# Mutating a nanobody against a bacterial GIY-YIG domain-containing protein

The target, a bacterial GIY-YIG domain-containing protein: MQNSWFYILKCSDDSFYCGCTSNLENRINEHKLGKFKGYTSARLPVKLVYSQEFSDIIDAISAERQIKKWSRKKKEALINGDFDLLHELAKCKNETASDNK

The starting nanobody: QVQLQESGGGLVQPGSSLRLSCAASGFTFKYAMMAWVRQAPGKGPEWVSSINHDGSKIWYATSVKGRFSISRDNPSKTLYLQMNSLRPEDSAVYYCARFDVLNLENPFGYRGQGTQVTVSS

## The site

The binder's CDR1 lay against the target's strands, with Thr28 meeting target Trp5 and Glu53, and Tyr31 meeting target Trp5, Leu24 and Leu48. CDR2 reached target Leu48, Val49 and the stretch from Ile79 to Gly81. CDR3 hydrogen-bonded to target Gln52 and covered a largely hydrophobic surface that included Tyr50, Leu78 and Phe83.

All structures and effects on binding were computed, not measured. Numbering is sequential along each chain and follows no antibody scheme. Each candidate was made from, and compared with, the best binder so far, called the template.

## Candidate 1: Met33→Tyr

The predicted interaction between the target and the Met33→Tyr variant suffered. In CDR1, Met33 had rested against target Tyr50 and Phe83. The variant could not be placed reliably, so its contacts were unknown, but a rigid ring may fit poorly where a flexible chain had lain.

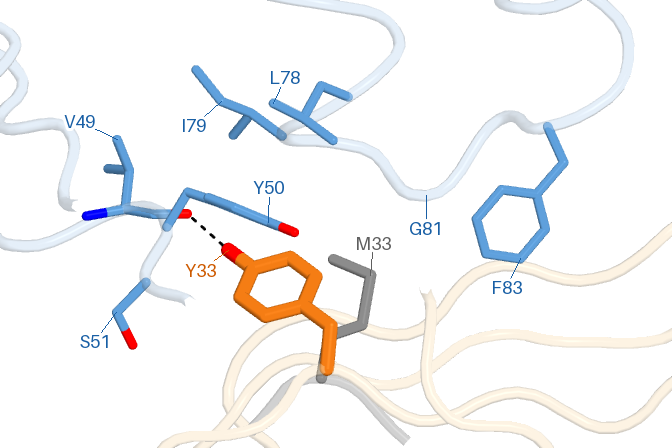
Met33→Tyr near target Tyr50 and Phe83, with the old side chain gray, the new one orange and target residues blue. Here and below, any dashes link polar atoms that lie close in one sampled model; the description keeps to bonds found in a majority of the models.

## Candidate 2: Tyr31→Val and Met33→Trp

The complex bearing Tyr31→Val and Met33→Trp was predicted to be looser than the template's, and its geometry was uncertain. Valine removed the ring that had met target Trp5, Leu24 and Leu48, while tryptophan added bulk beside target Tyr50. Either CDR1 mutation could have been responsible.

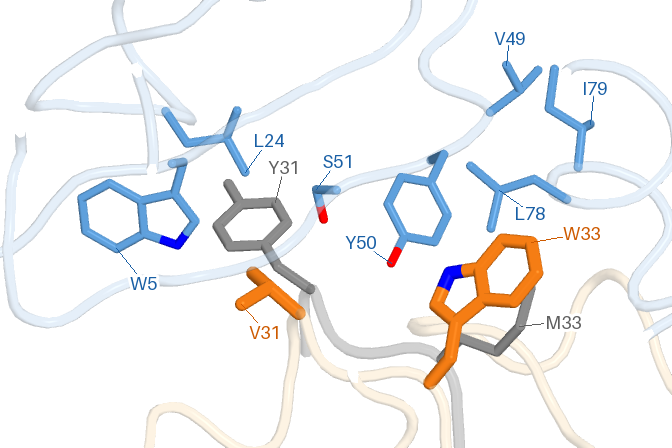
Tyr31→Val and Met33→Trp with target Trp5, Leu24 and Tyr50.

## Candidate 3: Tyr31→Leu

With Tyr31→Leu in place, the binder underperformed the template in prediction. No dependable arrangement emerged. Leucine is hydrophobic too, so the result suggested that the patch around target Trp5 and Leu24 needed tyrosine's reach or flat face as well.

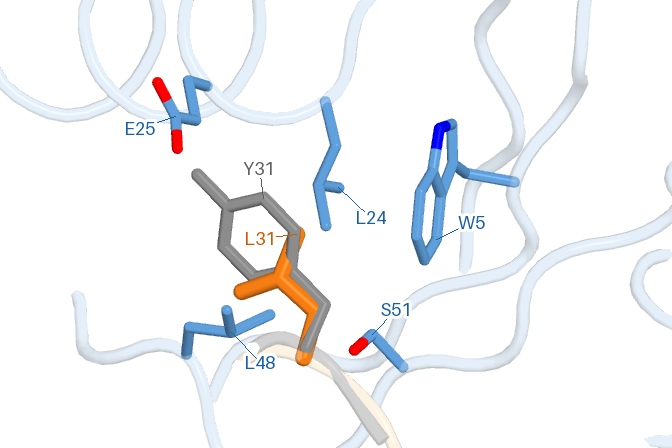
Tyr31→Leu among target Trp5, Leu24 and Leu48.

## Candidate 4: Ser56→Thr and Leu104→Gly

With Ser56→Thr and Leu104→Gly, computed binding suffered. Ser56 in CDR2 had lacked a steady partner, whereas Leu104 in CDR3 had leaned on target Trp70, Leu86 and Ala90. Glycine removes that side chain and loosens the backbone, making it the likelier cause, although it was not tested alone and the binder's placement was unresolved.

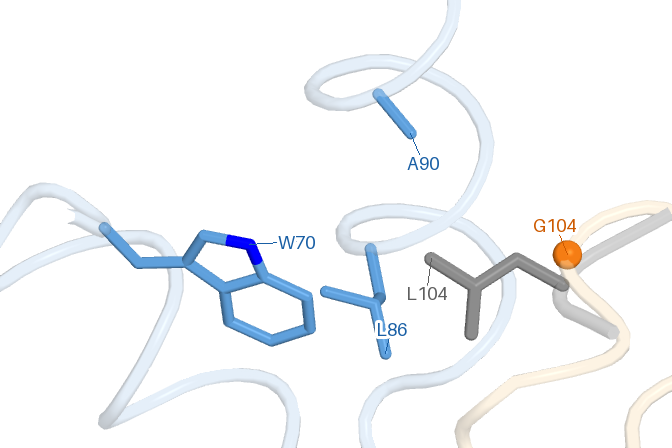
Leu104→Gly, laid onto the template's pose, with target Trp70, Leu86 and Ala90.

## Candidate 5: His53→Asp

The modelled interaction between the target and the His53→Asp variant weakened. His53 in CDR2 had covered target Leu48 and Val49. The new contacts could not be established, but a short carboxylate is costly to strip of water and probably suited this nonpolar patch poorly.

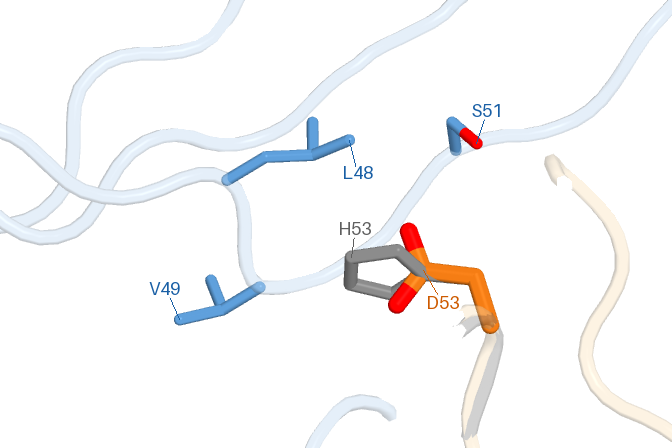
His53→Asp, superimposed on the template's pose, beside target Leu48 and Val49.

## Candidate 6: Phe27→Val

The complex bearing Phe27→Val was expected to be looser than the template's. Phe27 had only grazed target Glu53, and the variant had no trustworthy placement, so contacts did not explain the loss. The ring may have supported the shape of CDR1.

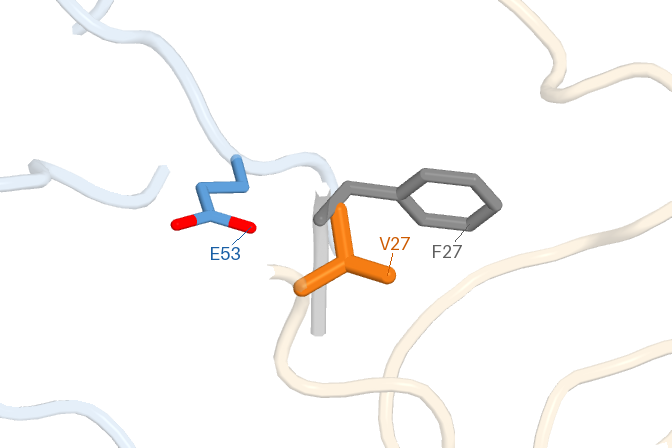
Phe27→Val near target Glu53.

## Candidate 7: Thr28→Ser and Met33→Asn

With Thr28→Ser and Met33→Asn in place, the binder roughly matched the template in predicted binding. Ser28 kept the hydrogen bonds to target Glu53 but, lacking threonine's methyl group, no longer met Trp5. Asn33 retained target Tyr50 and lost Phe83. Binder Phe99 also exchanged contact with target Tyr50 for a backbone hydrogen bond to Gln52, which perhaps compensated. Neither mutation was carried forward.

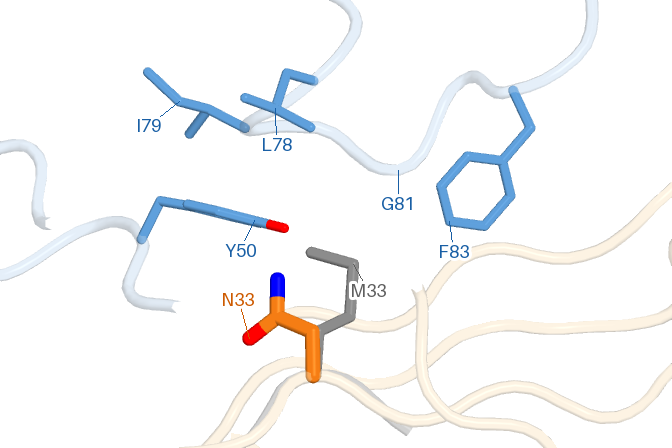
Met33→Asn with target Tyr50 and Phe83.

## Candidate 8: Phe99→Val and Gly109→Glu

With Phe99→Val and Gly109→Glu, both in CDR3, predicted binding improved greatly, and this candidate became the template. Phe99 had touched target Tyr50, Leu78 and Phe83. Val99 kept only Phe83, and position 109 had no steady partner before or after.

Elsewhere, binder Trp47 in the framework gained target Asp82 and Asp84, and binder Ser50 hydrogen-bonded to the backbone of target Gly81. Binder Trp59 gave up target Ile79 and its bond to Asn80. The smaller valine may have let the binder settle differently against this target loop, though a contribution from Glu109 could not be excluded.

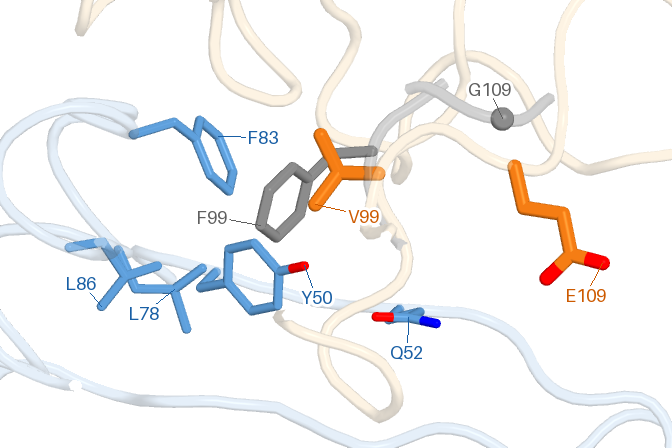
Phe99→Val and Gly109→Glu with target Tyr50, Leu78 and Phe83.

## Candidate 9: Val99→Phe and Asp100→Asn

The computed interaction between the target and the variant with Val99→Phe and Asp100→Asn suffered badly. Phe99 regained target Tyr50 and Leu78 but left Phe83, while Asn100 preserved the hydrogen bond to target Gln52. Binder Thr28 and Tyr31 both lost target Trp5. The ring may have shifted the binder, but removing the aspartate's charge could also have mattered.

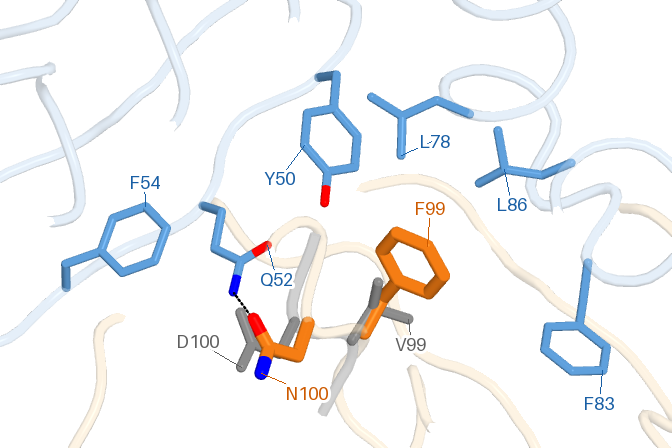
Val99→Phe and Asp100→Asn with target Tyr50, Gln52 and Leu78.

## Candidate 10: Met33→Ser, His53→Phe, Val99→Phe and Glu109→Ala

The complex bearing these four mutations was predicted to be far looser than the template's. Met33 had engaged target Tyr50, Gly81 and Phe83, whereas the short Ser33 merely brushed Tyr50. Phe53 kept histidine's partners, Phe99 reached target Leu78, Phe83 and Leu86, and Ala109 made no lasting contact. Lost packing at 33 and renewed bulk at 99 were both plausible causes.

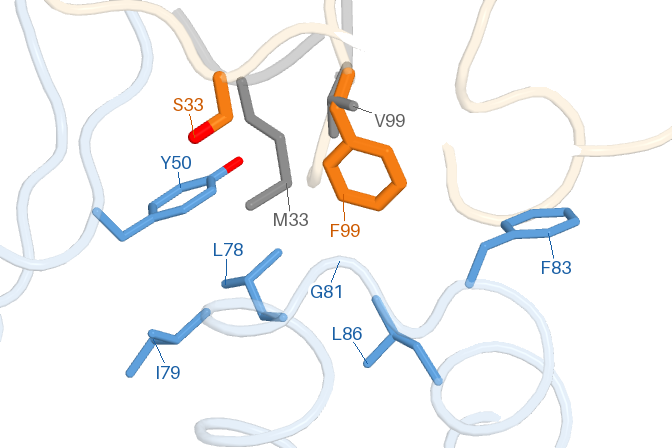
Val99→Phe and Met33→Ser with target Tyr50, Leu78 and Phe83.

## Candidate 11: Thr28→Asp, His53→Val, Lys57→Tyr and Phe108→Leu

With these four mutations in place, the binder outperformed the template in prediction and replaced it. Lys57 in CDR2 had only skimmed target Ile79 and Asn80. Tyr57 lay against both, reached Val49 and hydrogen-bonded to target Lys10, as a ring tipped with a hydroxyl can. Binder Ser56 also gained a hydrogen bond to target Lys47.

The other mutations shed contacts: Asp28 lost the bonds to target Glu53, Val53 lost target Val49, and Leu108 in CDR3 lost target Phe83. Tyr57 was thus a plausible source of the gain, but it was not isolated.

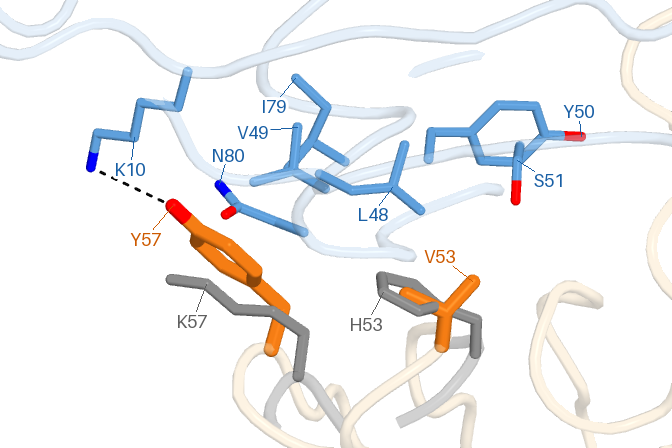
Lys57→Tyr and His53→Val with target Lys10, Leu48, Val49 and Ile79.

## Candidate 12: Val99→Thr

With Val99→Thr, modelled binding suffered greatly. Threonine, nearly valine's shape, kept target Phe83 and added a hydrogen bond to target Tyr50, while binder Val101 lost target Trp70. Burying a hydroxyl in hydrophobic surroundings may have cost more than the new bond returned.

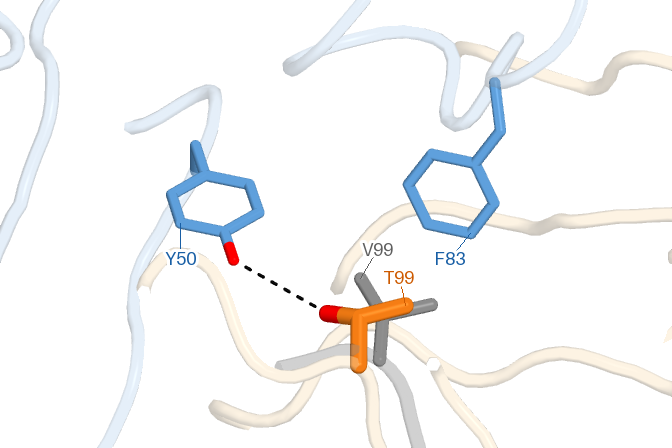
Val99→Thr with target Tyr50 and Phe83.

## Candidate 13: Ser50→Glu

The predicted interaction between the target and the Ser50→Glu variant deteriorated sharply. Ser50 in CDR2 had sat against target Gly81, hydrogen-bonded to its backbone. No reliable complex emerged, and a long, charged side chain probably had no room at so close an approach.

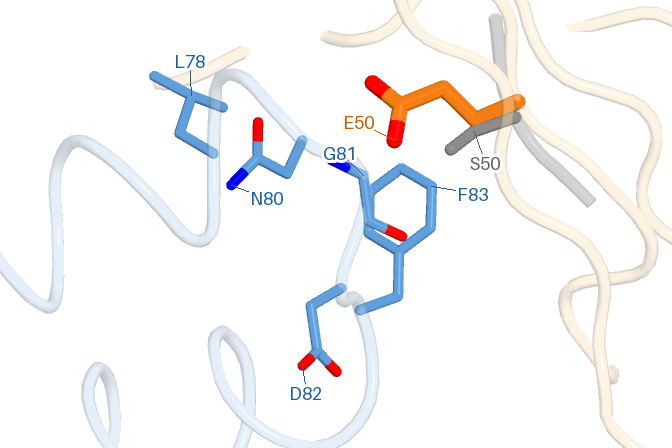
Ser50→Glu beside target Gly81, Asp82 and Phe83.

## Candidate 14: Asn52→Val

The complex bearing Asn52→Val was computed to be much looser than the template's. Asn52 in CDR2 had scarcely reached target Val49 and Ile79. Valine made firmer contact with Val49, while binder Val101 lost target Trp70. These changes hardly explained so large a loss, and asparagine may instead have helped to shape its own loop.

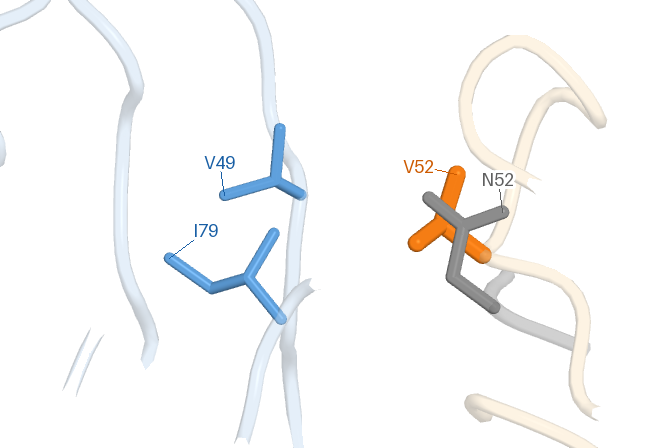
Asn52→Val with target Val49 and Ile79.

## Candidate 15: Val53→His

With Val53→His in place, the binder outperformed the template in predicted binding and became the new template. Valine had touched only target Leu48, whereas the restored histidine spanned Leu48 and Val49. Binder Asp28 also gained a backbone hydrogen bond to target Glu53. The ring's longer reach probably helped, and the reversal implied that candidate 11 had advanced despite His53→Val.

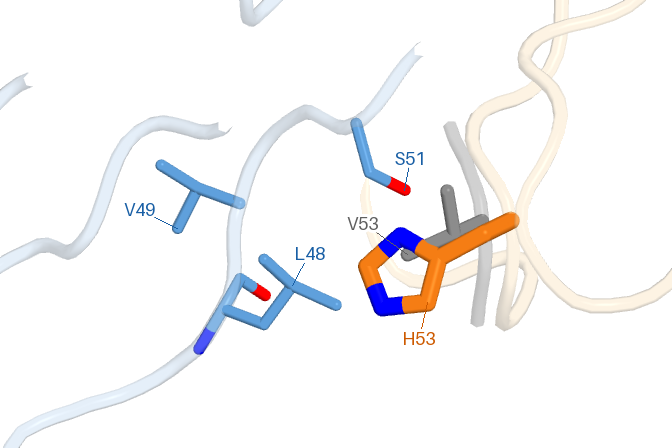
Val53→His with target Leu48 and Val49.

## Candidate 16: Asp28→Thr, His53→Phe, Tyr57→Lys and Val99→Phe

With these four mutations, computed binding suffered heavily. Thr28 recovered a hydrogen bond to target Glu53, and Phe53 kept histidine's contacts. However, Lys57 abandoned target Val49, Ile79 and Asn80, and Phe99 traded target Phe83 for Tyr50, Leu78 and Leu86. Binder Ser56 also lost its bond to target Lys47. A poorer CDR2 fit and bulk at 99 may both have contributed.

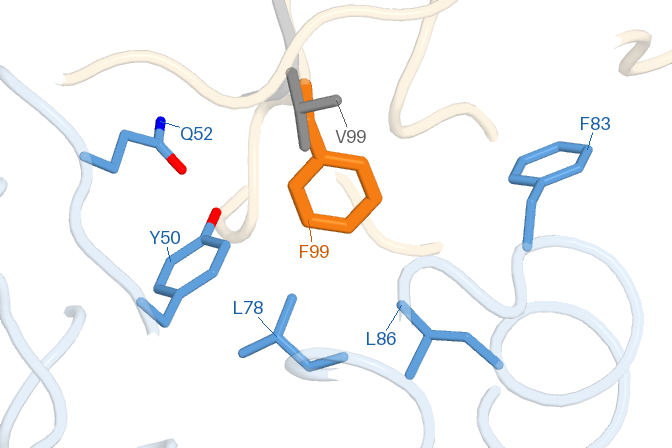
Val99→Phe among target Tyr50, Leu78, Phe83 and Leu86.

## Candidate 17: Ser56→His, Ile58→Ser, Val99→Tyr and Val101→Ser

The modelled interaction between the target and this variant suffered severely, and its geometry was left in doubt. In CDR2, Ser56 had bonded to target Lys47, and Ile58 had lightly touched target Asn80. In CDR3, Val101 had nestled against target Tyr50, Ile67 and Leu78. Serine there removed hydrophobic surface while Tyr99 added bulk nearby, but the effects could not be separated.

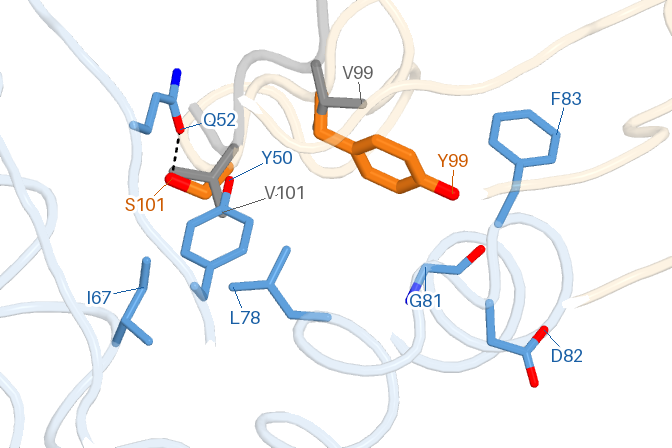
Val101→Ser and Val99→Tyr with target Tyr50, Ile67, Leu78 and Phe83.

## Candidate 18: Asp54→Arg, Tyr57→Val, Val99→Ser and Glu105→Thr

The complex bearing these four mutations was expected to be far looser than the template's, and could not be modelled with confidence. Arg54 in CDR2 put positive charge where aspartate had grazed target Lys47. Val57 removed the ring covering target Ile79, Ser99 brought polarity beside target Phe83, and Thr105 shortened a CDR3 side chain that had hydrogen-bonded to target His87. Any of these could have hurt.

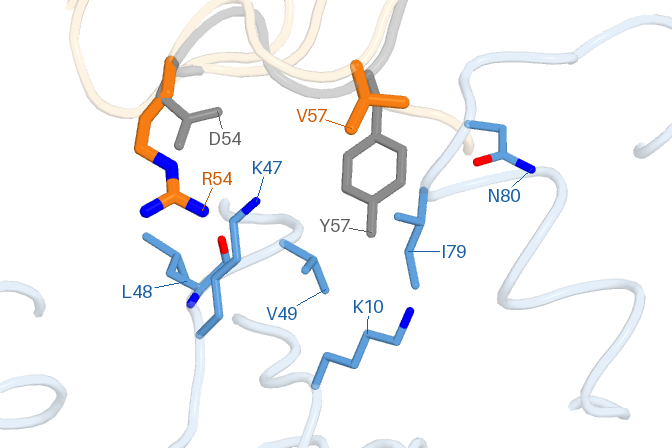
Tyr57→Val and Asp54→Arg, laid onto the template's pose, with target Lys47, Val49 and Ile79.

## Candidate 19: Leu102→Trp and Glu105→Asn

With Leu102→Trp and Glu105→Asn in place, the binder fell far short of the template in prediction. In CDR3, Trp102 kept target Phe54 and Ala63 and exchanged Asp59 for Gln66 and Ile67. Asn105 lost the bond to target His87, and binder Met33 lost target Phe83. The large indole may have displaced the loop, or the missing bond may have outweighed the added packing.

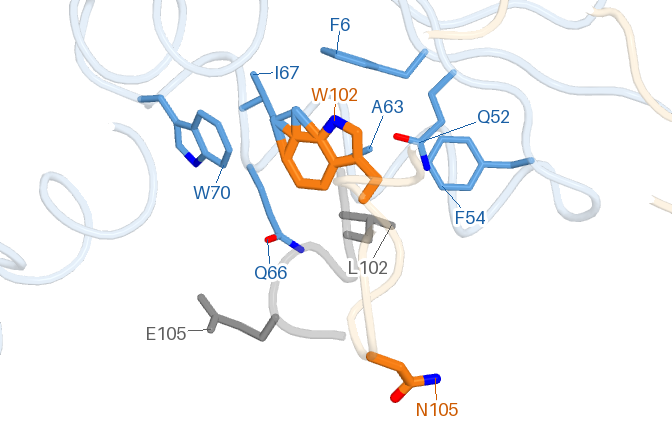
Leu102→Trp and Glu105→Asn with target Phe54, Ala63, Gln66 and Ile67.

## The final design

The best design overall was candidate 15: QVQLQESGGGLVQPGSSLRLSCAASGFDFKYAMMAWVRQAPGKGPEWVSSINHDGSYIWYATSVKGRFSISRDNPSKTLYLQMNSLRPEDSAVYYCARVDVLNLENPLEYRGQGTQVTVSS

It carried Thr28→Asp, Lys57→Tyr, Phe99→Val, Phe108→Leu and Gly109→Glu. Its interface was modelled with confidence, and its predicted binding was far better than the starting nanobody's.

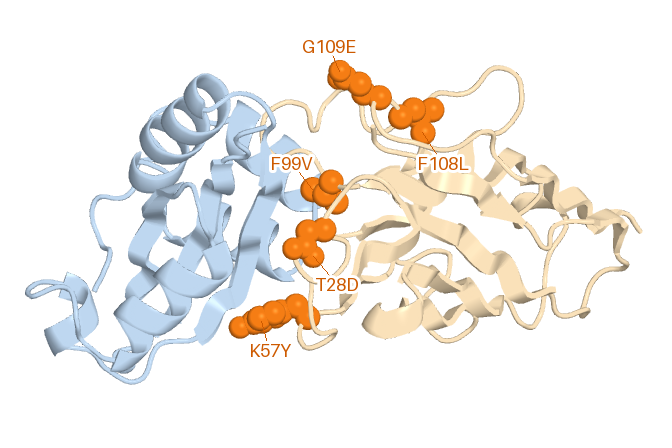
The final complex, with the target pale blue, the binder pale orange and side chains that differ from the start as orange spheres.

## What this target wants from a binder

In CDR3, the predictions favored a small, nonpolar valine at 99 against target Phe83. Threonine alone was very costly, and every combination that replaced the valine also fared much worse. Around it, the best design kept aliphatic residues at 101, 102 and 104, with Asp100 and Glu105 hydrogen-bonding to target Gln52 and His87, although none of these was tested singly.

Along the target's strands, the predictions favored binder rings: Tyr31 over leucine, and His53 over valine or aspartate. Tyr57, bridging target Val49 and Ile79, was supported only in combinations. Near target Gly81 and Tyr50, they favored a small hydrogen-bonding residue at binder position 50 and a slender one, such as methionine, at 33.

The predictions argued against aromatic bulk at binder positions 33 and 99, acidic residues at 50 and 53, and valine in place of Phe27 or Asn52, even though those residues hardly met the target.